The target is RuvC from Methylacidiphilum, an endonuclease that cuts Holliday junctions in DNA. Its binding site here is mostly helical, bordered by loops and a short stretch of strand.

Target sequence: MNKPIRILGIDPAIRKMGYGIVESNGDSVQLISYGVINGNGNDQVRRLRQLYDGLFEIVQKYVPEQVAMESVIFVQNRKTAIDMGAARGVALLLFSLKDLPVFEYSPRTVKIAATGRGSARKEQVSFMVRAILSLNYSPPADAADALAVALAHVHNLWNVRKGYDFIS

Starting nanobody: QWQLVESGGGLVQAGGSLRLSCTASGFTLSSFHVGWYRQTAGNEREWVAFITIGDSTNYADSVKGRFTISRDNAKNTVYLQMNSLKPEDTAVYYCATFRANRVFPSSWGQGTPVTVSS

However plausible, all structures and binding effects below are computed, not measured. Numbering runs sequentially along each chain, without an antibody scheme. Each round makes swaps in the template, the best nanobody so far.

Does tryptophan in place of Phe98, in CDR3, outperform the starting design?

Result: Yes, by a large predicted margin, and it becomes the template. The start has no reliable placement on the target, and Trp98 makes no consistent contact here, so contacts do not explain the gain.

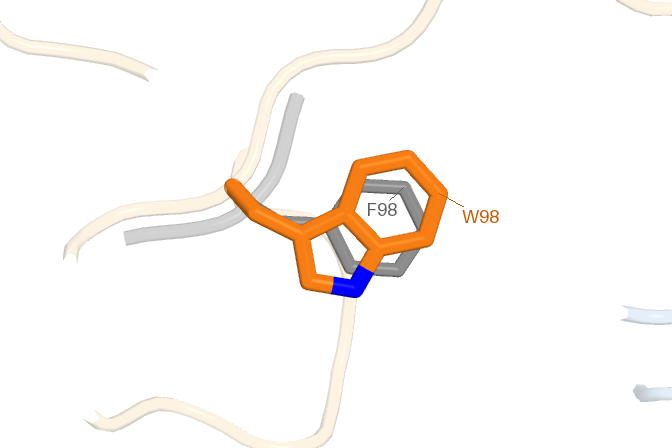
Tryptophan in place of Phe98, with the old side chain gray and the new orange; target residues, blue in close-ups, are too distant to appear. The close-ups each come from a single predicted structure, whose polar contacts are dashed; some don't hold up in repeat predictions, and the text doesn't count them.

What is the verdict on tyrosine in place of Asn101, tyrosine in place of Val103 and methionine in place of Pro105?

Result: Unfavorable, with far weaker predicted binding. In the template, Asn101 and Val103 form backbone hydrogen bonds with target Val29, Ile132 and Asp27, while Pro105 rests on target Tyr164. The variant cannot be placed reliably; perhaps bulkier side chains disrupt this close CDR3 pairing.

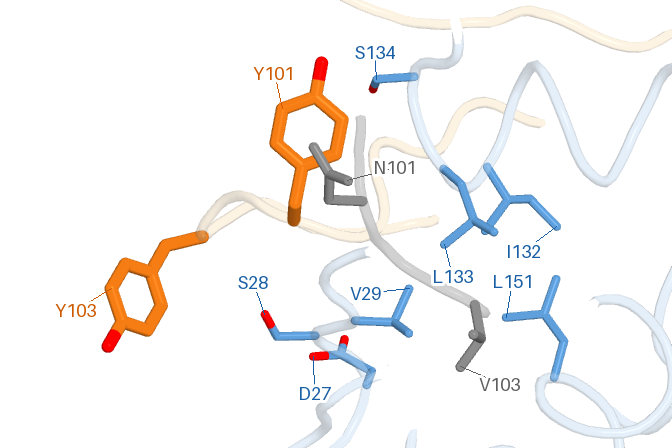
Tyrosines in place of Asn101 and Val103, overlaid on the earlier pose near target Asp27, Val29 and Ile132.

Would proline in place of Ala100 make binding worse or better?

Result: Better, in the prediction, and the swap joins the template. Both residues only graze target Ile132 and Ser134. Proline may help by stiffening CDR3.

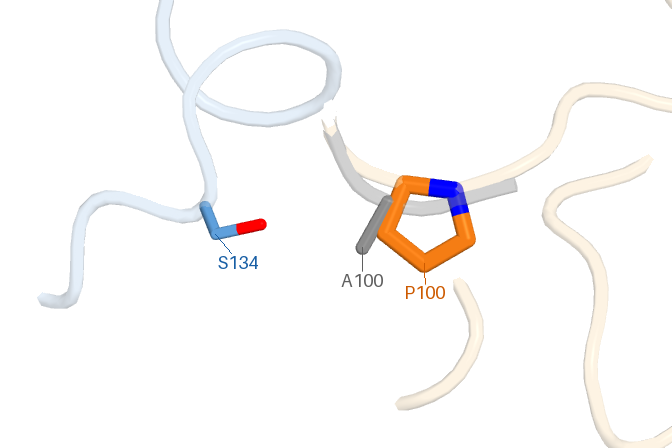
Proline in place of Ala100, beside target Ser134.

Keep, cut or indifferent: tryptophan in place of Thr52, phenylalanine in place of Trp98 and leucine in place of Phe104?

Result: Cut; modelled binding worsens sharply. In the template, Thr52 meets target Phe127, Trp98 now reaches target Met128 and Ile132, and Phe104 lies against target His155, Trp158 and Asn159. No dependable complex emerges for the variant. Undoing the first swap probably contributes, but its share is not isolated.

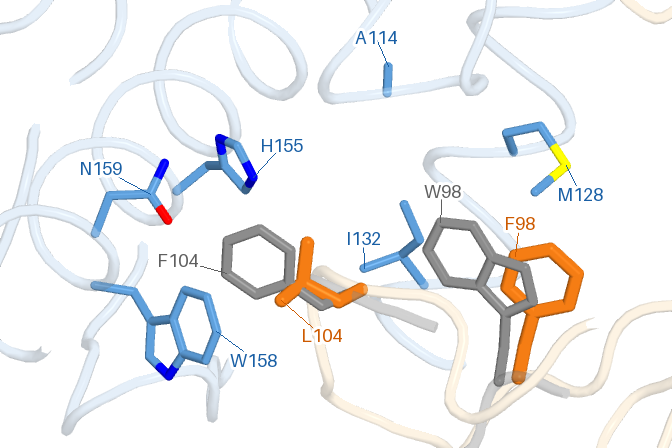
Leucine in place of Phe104 and phenylalanine in place of Trp98, near target Met128, Ile132 and Trp158.

Do glycine in place of Phe50, tryptophan in place of Arg102 and leucine in place of Phe104 represent an improvement?

Result: No, a large predicted regression. Glycine removes the CDR2 ring covering target Phe127 and Met128, tryptophan cannot keep arginine's salt bridge to target Asp27, and leucine offers target Trp158 less surface. Any of these could explain why the variant's placement is uncertain.

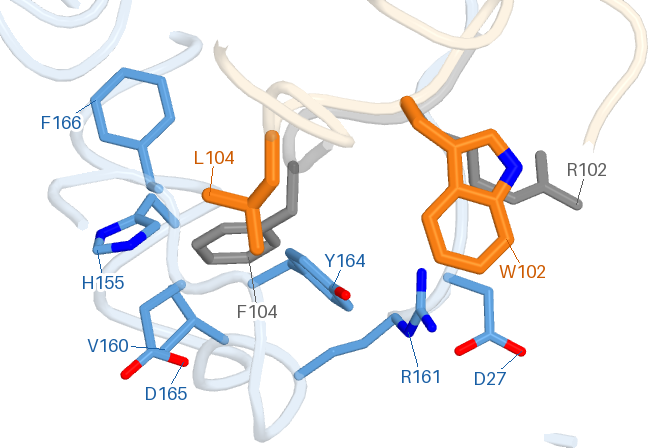
Leucine in place of Phe104 and tryptophan in place of Arg102, near target Asp27, His155 and Tyr164.

Does phenylalanine in place of His33, in CDR1, outperform the template?

Result: No, it is predicted to underperform badly. Both rings touch target Ala131, but only histidine hydrogen-bonds to its backbone. That polar link appears important.

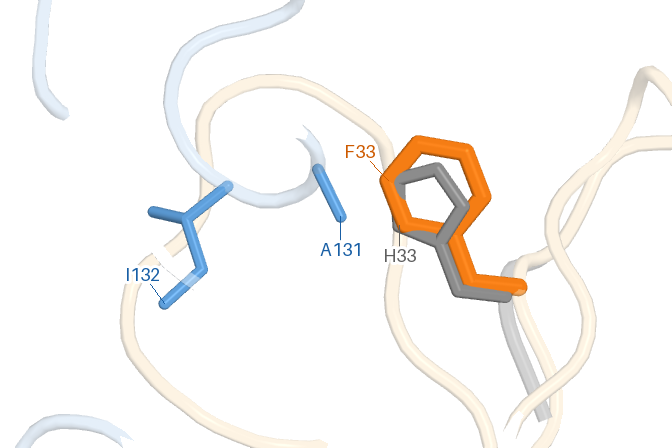
Phenylalanine in place of His33, beside target Ala131 and Ile132.

What is the verdict on glycine in place of Asn58, in CDR2?

Result: Indifferent, with no real change in predicted binding, so the template stays. A hydrogen bond to target Glu123 disappears, contact with target Phe127 fades, and binder Asp61 approaches the like-charged Glu123. Asparagine's contacts seem dispensable.

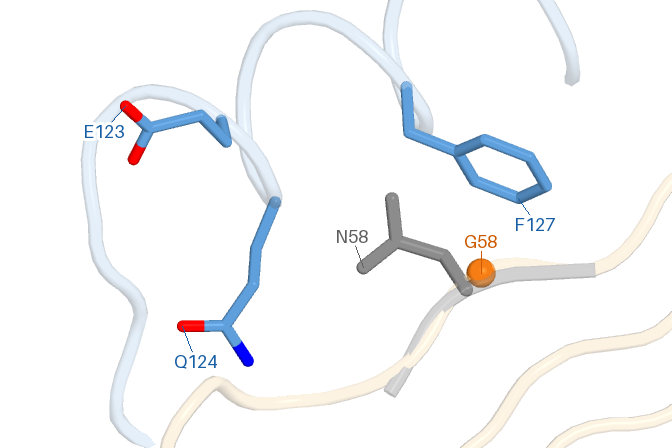
Glycine in place of Asn58, near target Glu123, Gln124 and Phe127.

Would proline in place of Phe50 make binding worse or better?

Result: Worse, as modelled. Proline still touches target Phe127 but misses Met128. Binder Tyr37 gains a hydrogen bond, but losses elsewhere include binder Glu46's salt bridge to target Arg117. A broad ring probably covers this nonpolar patch better.

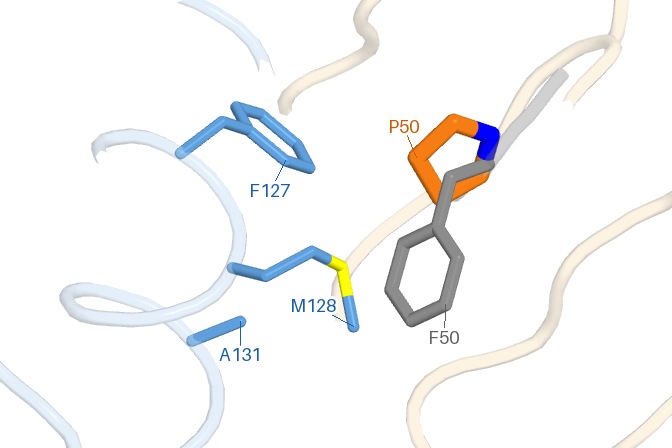
Proline in place of Phe50, near target Phe127, Met128 and Ala131.

Keep, cut or indifferent: tyrosine in place of Trp98, serine in place of Arg102 and leucine in place of Phe104?

Result: Cut; predicted binding worsens. Tyr98 keeps target Met128 but loses Ile132, Ser102 trades the salt bridge to target Asp27 for a hydrogen bond, and Leu104 loses target Asn159. The individual costs cannot be separated.

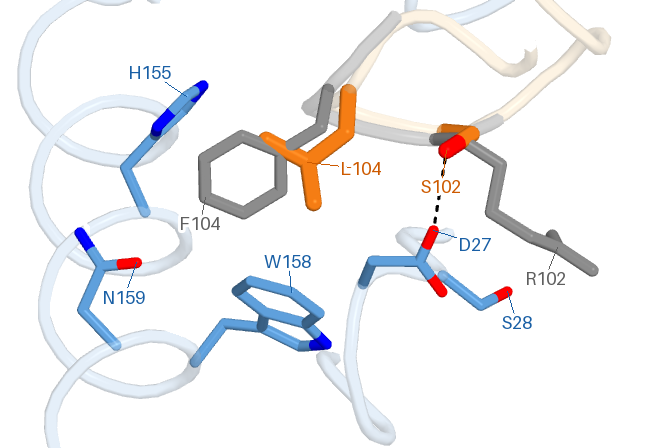
Leucine in place of Phe104 and serine in place of Arg102, near target Asp27, His155 and Trp158.

Is threonine in place of Ser56, in CDR2, an improvement?

Result: No, computed binding is neither better nor worse, and serine stays. Either residue rests against target Phe127, so the extra methyl group seems to add little. Binder Val103 loses contact with target His155 without evident cost.

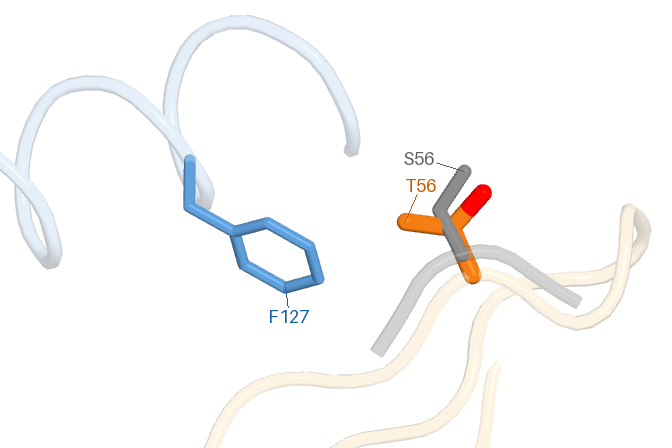
Threonine in place of Ser56, beside target Phe127.

Does a variant with aspartates in place of Ser56 and Asn58, plus proline in place of Arg102, outperform the template?

Result: No, its predicted binding falls far short. Two negative charges replace neutral residues beside target Phe127, one of which bonded to the acidic target Glu123. Proline removes the charge that paired with target Asp27. Repulsion or backbone strain might explain why no convincing complex forms.

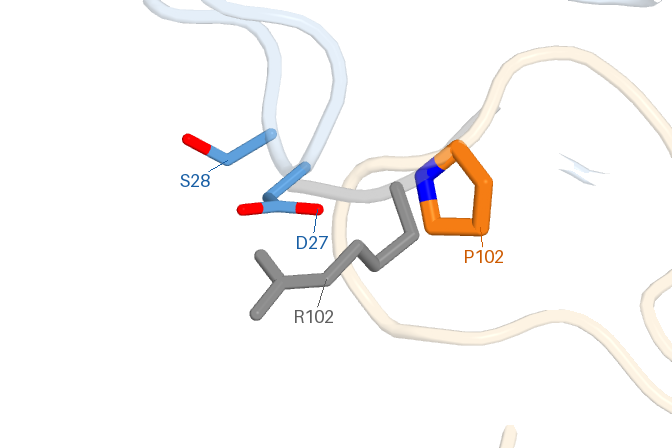
Proline in place of Arg102, beside target Asp27 and Ser28.

What is the verdict on tryptophan in place of Phe50, glutamate in place of Ser56 and leucine in place of Trp98?

Result: Favorable, with stronger predicted binding, and all three enter the template. Trp50 still covers target Phe127 and Met128, Glu56 adds a salt bridge to target Arg130, and Leu98 keeps target Ile132 while exchanging Met128 for Ala131. In the binder's framework, Tyr37 bonds to the backbone of target Thr115, while Glu44 takes over target Arg117 from Glu46 and bonds to target Ser119. This round alone cannot assign the credit.

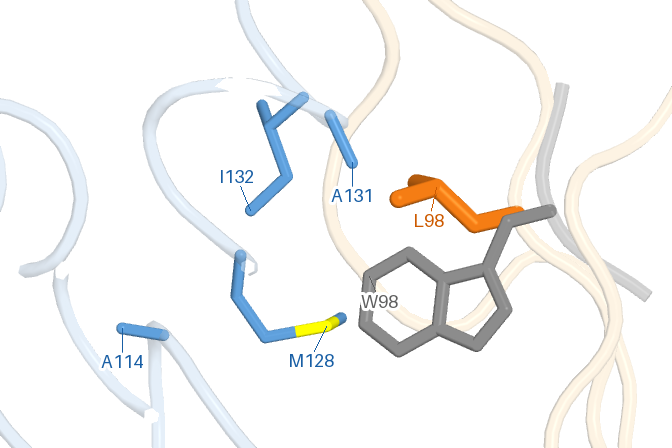
Leucine in place of Trp98, near target Met128, Ala131 and Ile132.

Would asparagine in place of Leu98 make binding worse or better?

Result: Much worse, by prediction. Asparagine finds no lasting partner where leucine met target Ala131 and Ile132. The nanobody shifts, losing its Tyr37 hydrogen bond and its Glu44 bridge to target Arg117. Nonpolar contact seems to matter here, though the starting phenylalanine suggests that shape does too.

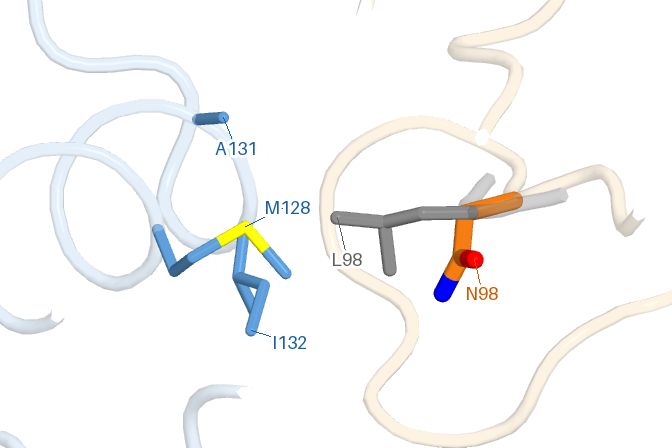
Asparagine in place of Leu98, near target Met128, Ala131 and Ile132.

Keep, cut or indifferent: phenylalanine in place of Trp50?

Result: Cut; computed binding weakens. Both rings reach target Phe127 and Met128, but binder Tyr37 and Glu44 lose polar links, even as binder Val103 gains contacts. This isolates a benefit from tryptophan, which may hold the framework in a better position.

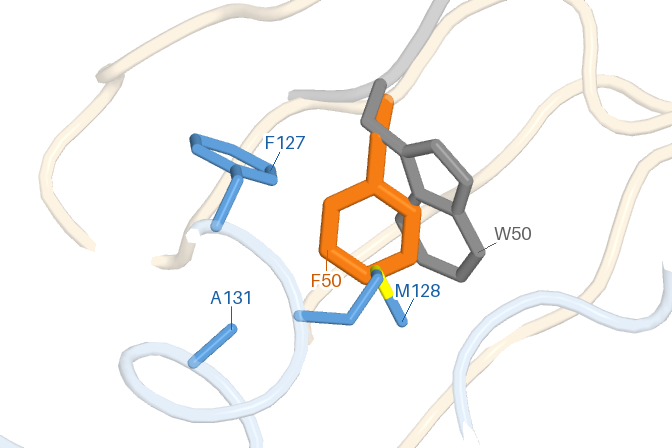
Phenylalanine in place of Trp50, near target Phe127, Met128 and Ala131.

Is proline in place of Phe104 an improvement?

Result: No, a predicted regression. In this template, Phe104 nestles against target Thr115, Met128 and Ile132, and its backbone bonds to target His155. Proline, lacking both the aromatic ring and a backbone NH, meets target Val160 instead. Binder Arg102 and Val103 also lose bonds to target Asp27, suggesting a disturbed loop.

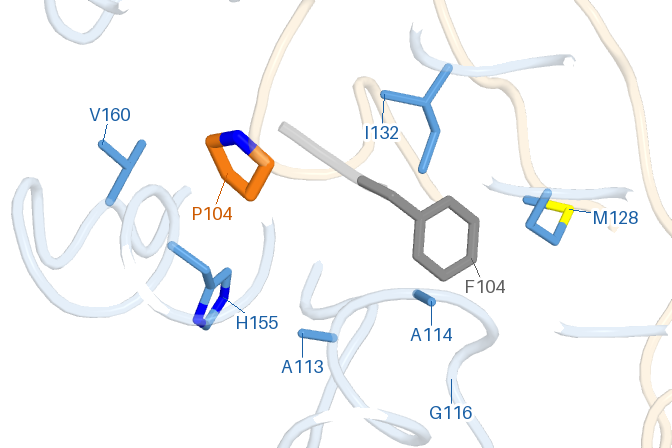
Proline in place of Phe104, near target Met128, Ile132, His155 and Val160.

Does glutamine in place of Glu56 outperform the template?

Result: No, predicted binding is on par, and glutamate stays. Glutamine leaves target Phe127 and only brushes target Arg130, so the lost salt bridge apparently contributes little.

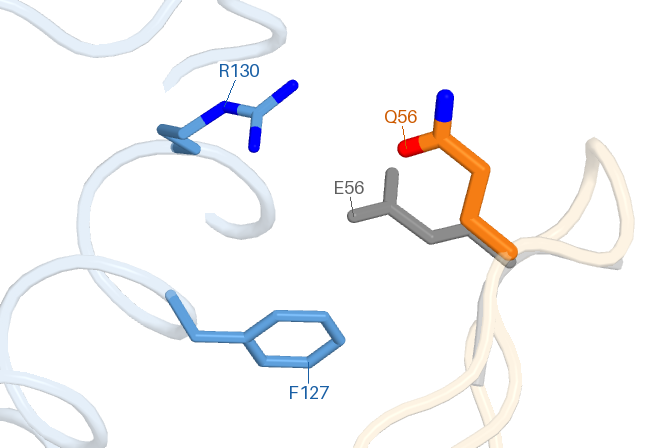
Glutamine in place of Glu56, beside target Phe127 and Arg130.

What is the verdict on tyrosine in place of Phe104?

Result: Unfavorable, with weaker modelled binding. The ring leaves target Thr115, Met128 and Ile132 for Val160 and Gly163. Binder Val103 gains contacts, but binder Glu44 loses hydrogen bonds and Trp47 parts from target Met128. The added hydroxyl may fit poorly in phenylalanine's largely nonpolar niche.

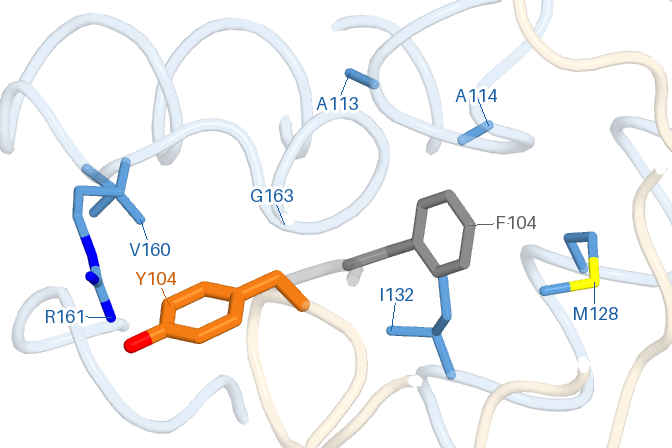
Tyrosine in place of Phe104, near target Met128, Ile132, Val160 and Gly163.

The best design comes from the twelfth round. It differs from the start by Trp50, Glu56, Leu98 and Pro100, and is predicted to bind far better, with a confidently modelled interface.

Final sequence: QWQLVESGGGLVQAGGSLRLSCTASGFTLSSFHVGWYRQTAGNEREWVAWITIGDETNYADSVKGRFTISRDNAKNTVYLQMNSLKPEDTAVYYCATLRPNRVFPSSWGQGTPVTVSS

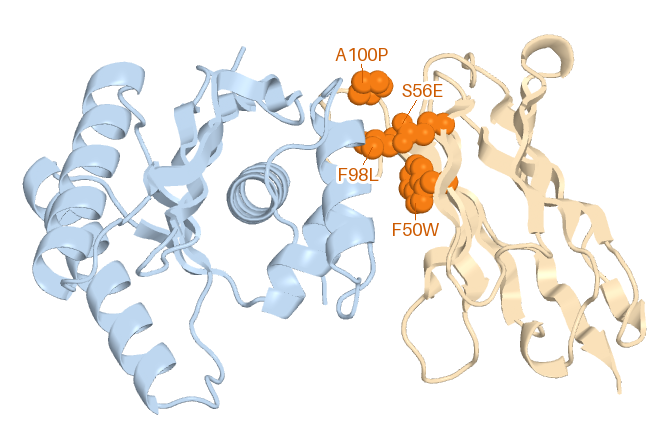
The whole final complex, with the target pale blue, the binder pale orange and side chains that differ from the start as orange spheres.

The predictions favor a binder that covers target Phe127, Met128, Ala131 and Ile132 with well-fitted nonpolar side chains: tryptophan at 50 alongside framework Trp47, leucine at 98 and phenylalanine at 104. Around this core, they favor hydrogen-bonding histidine at 33 and proline at 100. The best model also pairs binder Asn101, Arg102 and Val103 with target Asp27 through Val29, though these positions were changed only in combinations, and draws polar contacts from framework Tyr37 and Glu44.

Binder positions 56 and 58 appear tolerant of the single, uncharged swaps tried. The predictions argue against phenylalanine at 33, smaller residues at 50, asparagine or phenylalanine at 98, proline or tyrosine at 104, and combined swaps that disturb positions 101 to 103.